# Fitting a helical minibinder to an SCP2 domain-containing protein

The site on this SCP2 domain-containing protein posed a problem of mixed chemistry. Its helices displayed isoleucine, leucine, valine and alanine side chains close to aspartate, lysine and glutamine. A binder had to cover the nonpolar groups while leaving their polar neighbours either water or a suitable partner.

Target sequence: MTERGSAGWLESEGVAALDASELARLVDRTSERELRHRLIGGVREIALREIFRRMPEYLRPARAAGFEAVISWQITGAGGSARPEAVTEYCLHIHDGHCTLKPPGGAADISIRTDPTTLLRVVTGNEDPITAVLKQHLTVQGDLVRAARLTKLFAAGPS

Starting 65-residue minibinder: DDEEEDHDPAHVERVIDLAVAFYREPVVAGGLQPENIAQFENNLILLRELYGRRFVRRVLRRVRQ

This is the structural model for those sequences.
């Protein structure tokens, strides 16, 4: 087994240690295959927590005026190879310029299902969300009119 | 966007090509699989909201060819 004596940014809380630009460049330089290999287990869990912790901070309040939705993000890979359909759920509530995390399991207006690699590539600006949808790496269900507006409500990663 | 704004023309053409490729084979060669029909309809709604009605008409016209 290869063990890194130096820090592997993706394997040792690396996502949490990088600012948005640094993370976007790291993801840009890392092949999709390598990301899928590394975004498992503990690395996956740390990355997901950090992504969703940061997500409310990117909301553009003026653009979200008058917008309300509960979004269920269902991220695959929670059960590893033994349970490939298992998901970790994160719920966001957007209400009139504010975005907060909510407990999972409640009703949602929009459901988004994706894998950790696609999520990371999309939120860092390394993959266009509609391209991910058309490749079937990201699926959206529920209120699709409001779902389309979501991309306009948040600042893109480094952009 | 909520209207047909100018997007990067190269990006728009890439999205059109990808959408046409994604939908043409199922529609032309043997029809949509039952499990894909809902996703096909969902994707058209998203494309319309993002790129406008003219964009969707271009995709559908090319898929039909």
């Amino acid at each position: 087994m290869t063990e890194r004596g130096s820090a592997g940014w993706l394997e040792s809380e690396g996502v949490a240690a990088l600012d948005a630009s640094e993370l976007a460049r790291l993801v840009d330089r890392t092949s999709e295959r390598e990301l899928r290999h590394r975004l498992i287990g503990g690395v996956r869990e740390i990355a997901l927590r950090e992504i969703f912790r940061r997500m409310p901070e990117y909301l553009r309040p003026a653009r979200a005026a008058g917008f309300e939705a509960v979004i269920s993000w269902q991220i695959t890979g929670a059960g590893g190879s033994a349970r490939p359909e298992a998901v970790t759920e994160y719920c966001l509530h957007i209400h009139d310029g504010h975005c907060t995390l909510k407990p999972p399991g409640g009703a949602a207006d929009i459901s988004i299902r994706t894998d950790p690699t696609t999520l990371l590539r999309v939120v860092t600006g390394n993959e266009d969300p509609i391209t991910a949808v058309l490749k079937q790496h990201l699926t959206v269900q529920g209120d699709l009119v409001r779902a389309a507006r979501l991309t306009k409500l948040f600042a893109a990663g480094p952009s | 966007d909520d209207e047909e704004e100018d997007h990067d023309p190269a990006h728009v053409e890439r999205v059109i090509d990808l959408a046409v490729a994604f939908y043409r084979e199922p529609v032309v060669a043997g029809g949509l699989q039952p499990e894909n029909i809902a996703q096909f309809e969902n994707n058209l709604i998203l494309l319309r909201e993002l790129y406008g009605r003219r964009f969707v008409r271009r995709v559908l016209r090319r898929v039909r060819q």

The structures and effects on binding all came from computation rather than measurement, and are best read as plausible estimates. Each mutant was made from the best design up to that point, called the reference, and compared with it.

In the starting model, the binder's first helix laid His11, Val15, Leu18, Ala19 and Phe22 along the target's stretch from Asp128 to Gln136. Its second helix reached from target Ile130 to the surface around Leu144, Val145 and Ala148.

## Target Ile130 and the binder's second and third helices

Y51I was predicted to weaken binding greatly. Binder Tyr51, in helix 2, had rested against target Ile130, and the isoleucine mutant could not be placed on the target with confidence. Since isoleucine is also hydrophobic, the reach or flat face of the ring probably mattered.

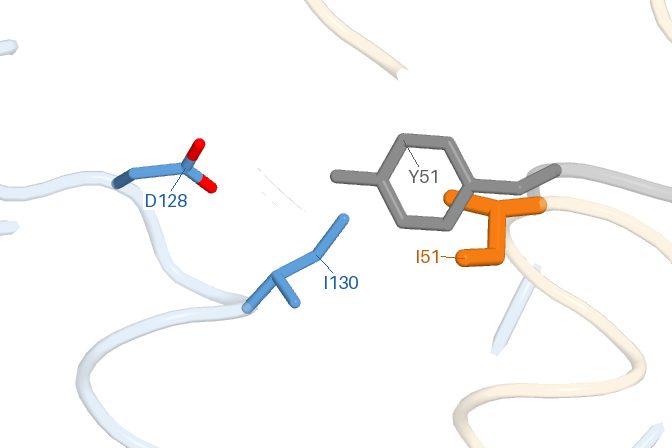
Y51I is shown near target Asp128 and Ile130, with the old side chain gray, the new one orange and target residues blue. Only one of the repeated predictions is pictured each time, with dashes for its possible hydrogen bonds; the text goes by what most predictions agree on, which may be fewer bonds.

The predicted effect of L47D was strongly negative. Binder Leu47 had also lain against target Ile130, and again no reliable binding arrangement emerged. Aspartate is costly to strip of water, and a hydrocarbon surface would have offered it little in return. The starting design remained the reference.

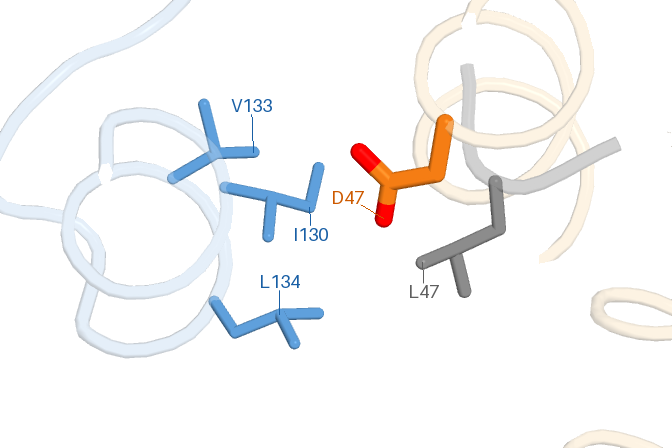
L47D is overlaid on the earlier design's pose, beside target Ile130, Val133 and Leu134.

With F55V, the modelled interaction became much stronger, and this mutant became the reference. Neither side chain at this helix 3 position made a lasting contact with the target. Elsewhere, binder Asn43 gained a contact with target Leu134, binder Ala19 and Phe22 lost theirs, and binder Val15 left target Ile130. The smaller residue may have let the helices settle differently, but the contacts alone did not explain the gain.

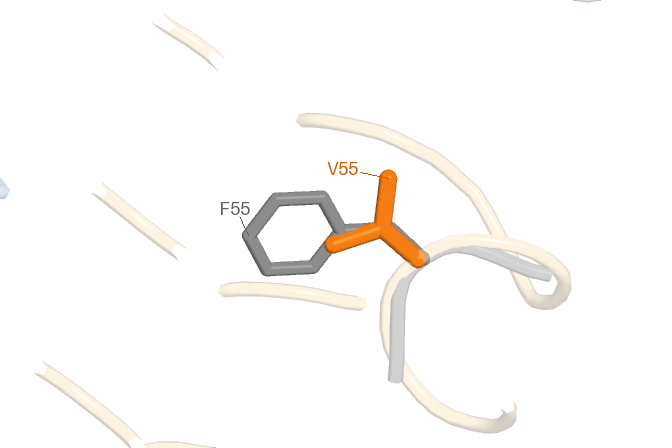
F55V is shown with no target residue near enough to draw.

## Helix 2 along target Leu144 to Ala148

Together, I45K and E49Y were predicted to destabilize the complex and were not kept. Binder Lys45 still lay against target Leu144, as isoleucine had. Binder Glu49 had touched target Val145 and Ala148, whereas tyrosine retained only Val145. Either the charge beside a leucine or the reduced coverage of Ala148 could have been responsible.

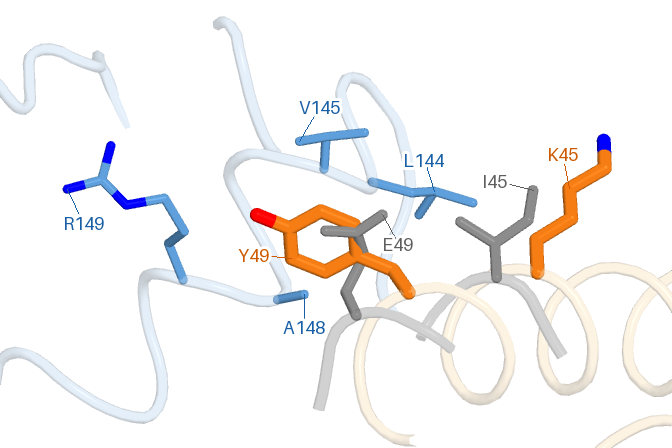
E49Y and I45K appear with target Leu144, Val145, Ala148 and Arg149.

The pair E5A and N42S had a positive predicted effect, and both were carried forward. Binder position 5, in a loop, had no stable target contact before or after. In helix 2, Asn42 had sat against target Leu144, which the shorter serine only grazed, while binder Ala19 regained target Leu134. A smaller residue at 42 may have eased the fit, although neither mutation was tested alone.

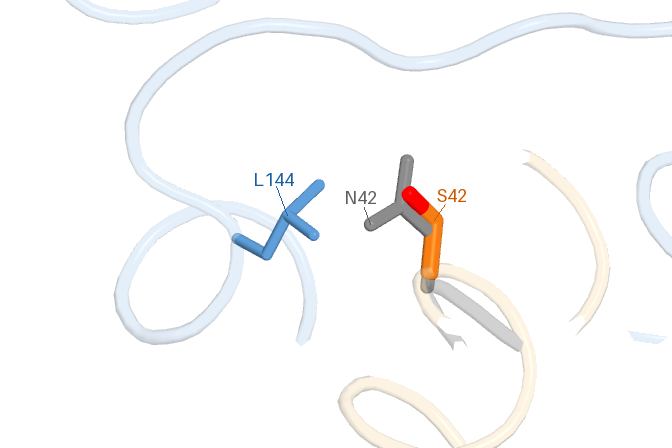
N42S is shown next to target Leu144.

P26N with L50I was predicted to strengthen binding, giving the next reference. Binder Pro26, in helix 1, had had no regular partner on the target, but asparagine formed a hydrogen bond to target Gln136. In helix 2, Ile50 kept the leucine's contacts with target Ile130 and Ala148 and gave up one with Lys152. Binder Ala19 drew back from target Leu134. The new hydrogen bond was an attractive explanation, since amides can both donate and accept, but its contribution could not be separated from that of Ile50.

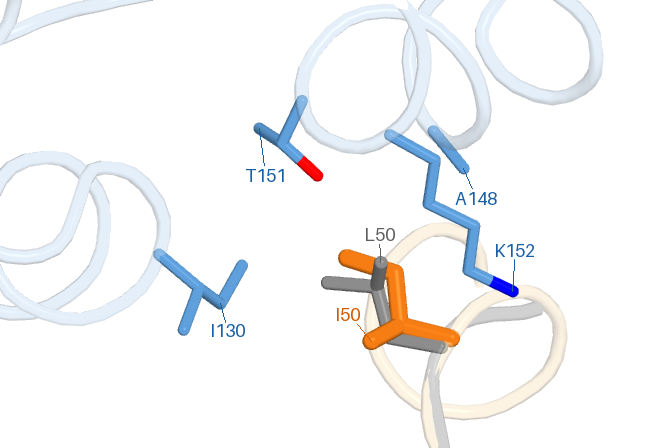
L50I is shown among target Ile130, Ala148, Thr151 and Lys152.

## Around target Leu134 and Lys135

The modelled interaction grew weaker with N43I and L47V, so the reference stood. Binder Ile43 met target Leu134 just as asparagine had. Binder Leu47 by now only brushed target Ile130 and Leu134, and the shorter valine lost even that. Lost reach was one possible cause. Another was the addition of two β-branched residues, which tend to suit a helix less well than leucine.

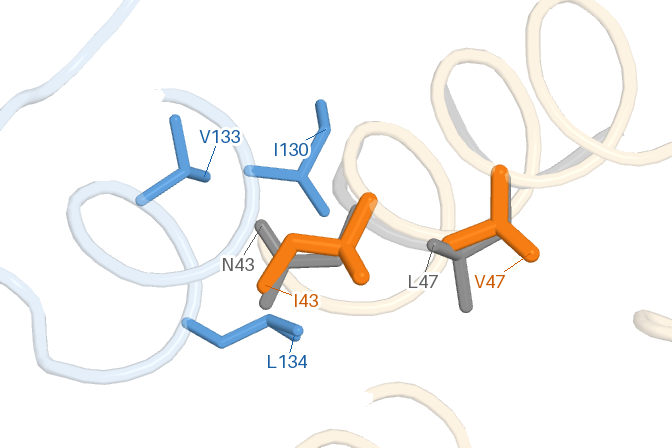
N43I and L47V appear beside target Ile130, Val133 and Leu134.

R14A and V15A, both in helix 1, had a negative predicted effect and were dropped. Removing binder Arg14 ended a close approach to the like-charged target Lys135, which in principle should have helped. However, binder Val15 had been seated on target Leu134, which alanine scarcely reached, and the hydrogen bond from binder Asn26 to target Gln136 disappeared. Those losses may have outweighed any electrostatic relief.

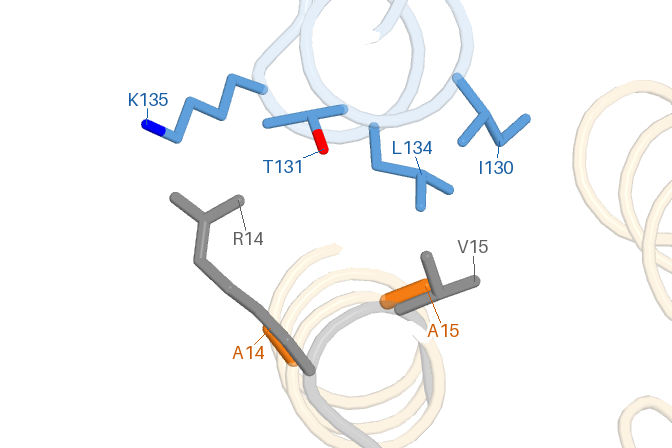
V15A and R14A are shown with target Ile130, Thr131, Leu134 and Lys135.

## The middle of helix 2

E41R left predicted binding essentially unchanged and was not adopted. Neither glutamate nor arginine at binder position 41 engaged the target consistently, which probably explained why a full charge reversal was tolerated.

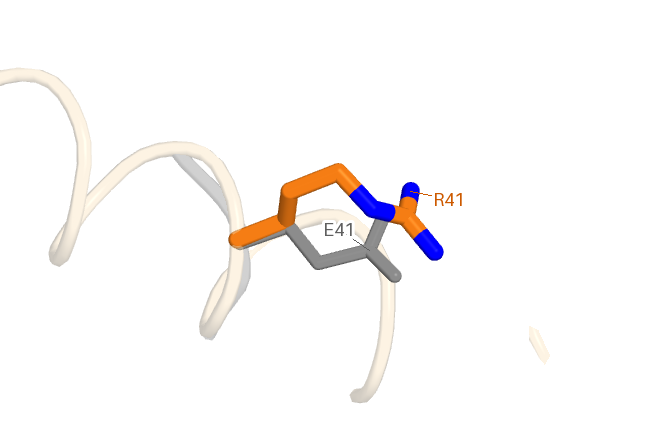
E41R is shown without target residues, none being close enough to draw.

Combining S42A with L46K was predicted to destabilize the complex severely, and neither was retained. Binder Leu46 had covered target Leu144 and Ala148. Lysine instead formed a salt bridge with target Asp128, with the binder in a different pose, and Ala42 lost serine's slight touch on target Leu144. A charge was probably hard to accommodate on the nonpolar patch, and the new ion pair evidently did not compensate for leaving the earlier arrangement.

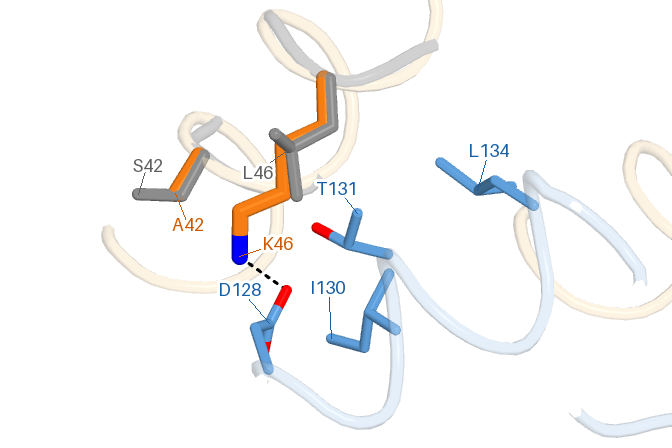
L46K and S42A are shown with the old binder overlaid on the new pose, near target Asp128, Ile130, Thr131 and Leu134.

S42W alone had a large negative predicted effect and was discarded. Where serine had skimmed target Leu144, tryptophan pressed against both Val140 and Leu144, and binder Glu49 gained a backbone hydrogen bond to target Lys152. But binder Leu46 lost target Leu144, and Glu49 lost target Val145. The bulky ring appeared to make its own contacts at the expense of more useful ones along the helix.

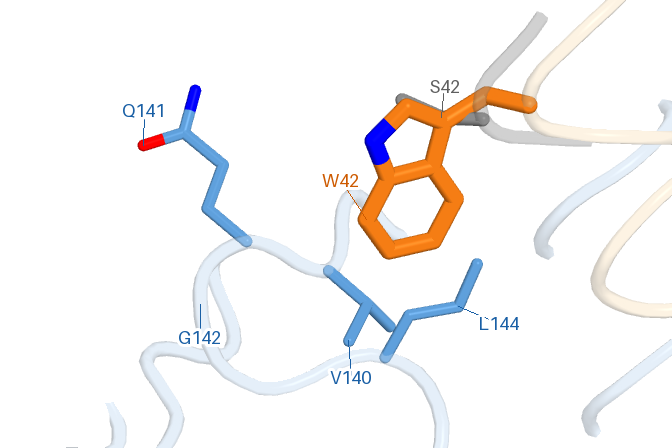
S42W appears with target Val140, Gln141, Gly142 and Leu144.

## Both contact helices across the site

The modelled interaction became far weaker with H11Y and A19Y, leaving the reference in place. Binder Tyr11 kept histidine's contact with target Asp128 and added hydrogen bonds to Asp128 and Thr131. Binder Tyr19 lay on target Ile130 and Leu134, where alanine had only grazed Leu134. Binder Phe22 also gained target Leu134, and binder Leu46 gained target Val133. Against this, binder Leu18 lost target Thr131 and Lys135, and binder Asn43 lost target Leu134. The larger side chains may have shifted helix 1 out of a better fit.

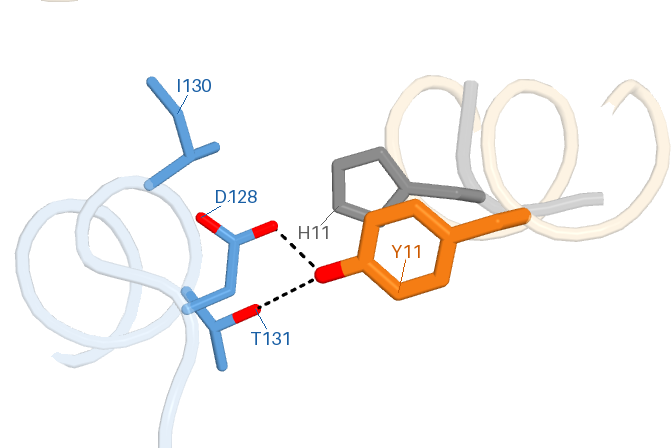
H11Y is shown beside target Asp128, Ile130 and Thr131.

N26D plus E49D was predicted to weaken binding and was not carried forward. Binder Asp26 preserved the hydrogen bond to target Gln136. Binder Asp49, a methylene shorter than glutamate, exchanged firm contact with target Val145 and Ala148 for glancing approaches to those residues, Leu144 and Lys152. This suggested that glutamate's length was useful for packing, although the new charge at 26 could also have carried a cost.

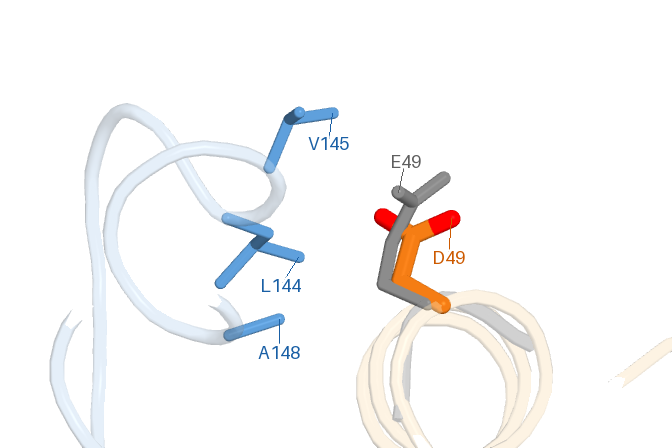
E49D is shown with target Leu144, Val145 and Ala148.

For L46V with E49R, the predicted effect was negative, and the reference was kept. Binder Val46 only just reached target Ile130, Leu144 and Ala148, whereas leucine had sat firmly on the latter two. Binder Arg49 held target Ala148 but lost Val145. Both mutations thinned the coverage of the same target helix, so either could have contributed.

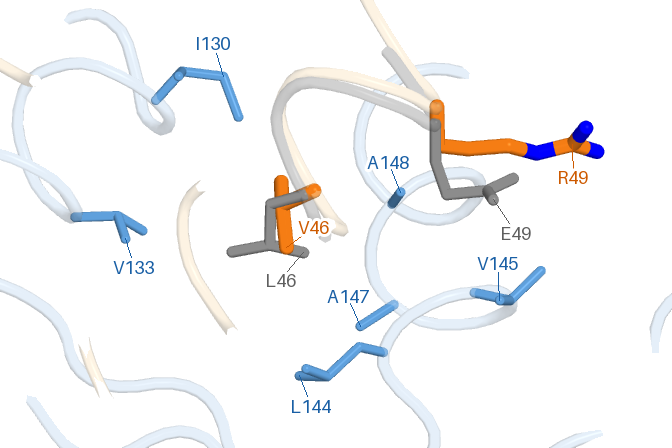
L46V and E49R appear among target Ile130, Val133, Leu144, Val145, Ala147 and Ala148.

Q39I and L47Y, both in helix 2, were predicted to weaken binding sharply and were set aside. Binder Ile39 lost glutamine's faint contact with target Thr139. Binder Tyr47 engaged target Ile130 and Leu134 more fully than leucine had, yet binder Leu18, Asn26 and Asn43 lost their respective contacts with target Lys135, Gln136 and Leu134. The ring may have acted as a wedge, though its effect was not isolated.

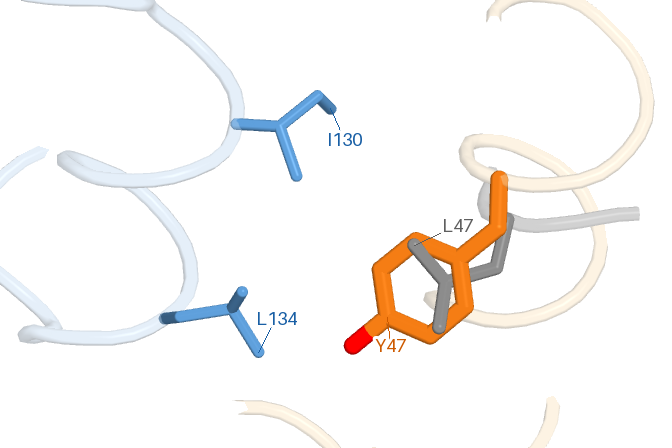
L47Y is shown against target Ile130 and Leu134.

With V15I and I45L, the modelled interaction stayed about the same, and the reference did not change. Binder Ile15 added target Ile130 to valine's contact with Leu134, binder Leu45 kept isoleucine's place on target Leu144, and binder Ala19 regained target Leu134. These conservative aliphatic exchanges seemed to be tolerated, but the added contacts brought no clear benefit.

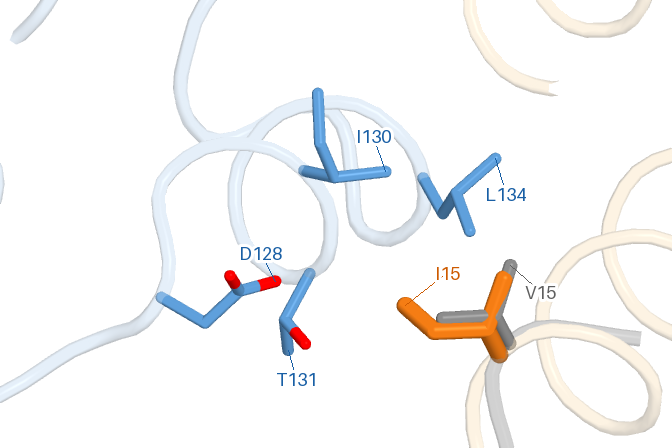
V15I appears with target Asp128, Ile130, Thr131 and Leu134.

H11M with A19F was predicted to destabilize the complex greatly and was not adopted. Binder Met11 stayed against target Asp128, while Phe19 extended beyond alanine's reach onto target Ile130 and Leu134. Binder Phe22 and Leu46 gained target Leu134 and Val133, respectively, and binder Tyr51 formed a hydrogen bond to target Asp128. However, binder Leu18 lost target Lys135, and binder Asn26 lost its bond to target Gln136. The resemblance to the Tyr19 mutant pointed to crowding by an aromatic ring at 19, with the caveat that His11 was replaced both times.

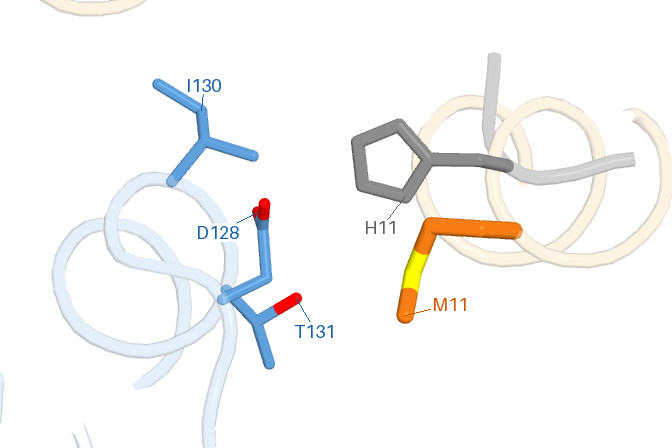
H11M is shown near target Asp128, Ile130 and Thr131.

## The interface as a whole

The best design overall carried E5A, P26N, N42S, L50I and F55V. It was predicted to bind much more strongly than the starting design, and its interface was modelled with confidence.

Final sequence: DDEEADHDPAHVERVIDLAVAFYRENVVAGGLQPENIAQFESNLILLREIYGRRVVRRVLRRVRQ

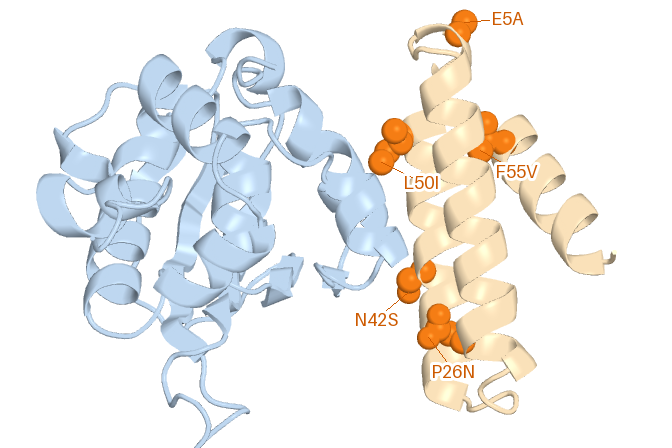
The whole final complex is shown with the target pale blue, the binder pale orange and the side chains that differ from the start as orange spheres.

The predictions favored closely sized nonpolar side chains on binder helix 2: an aromatic Tyr51 on target Ile130, Ile50 between target Ile130 and Ala148, Leu46 on target Leu144 and Ala148, and isoleucine or leucine at 45 on target Leu144. Binder Glu49 appeared to have a suitable length for target Val145 and Ala148, and Asn43 served against target Leu134. Every mutant that replaced binder Leu47 fared worse, despite its light contact in later models.

On helix 1, the favored arrangement placed His11 by target Asp128, valine or isoleucine at 15 and Leu18 over target Leu134, and Phe22 and a hydrogen-bonding Asn26 at target Gln136. Away from the interface, valine was strongly preferred to phenylalanine at binder position 55.

The predictions argued against tryptophan at binder position 42 and aspartate at 47. With less certainty, because the mutations came in pairs, they also disfavored lysine at 46, aromatic rings at 19 or 47, and shorter side chains at 15, 46, 47 or 49. In these models, bulky additions that made new contacts while displacing existing ones were repeatedly a poor trade.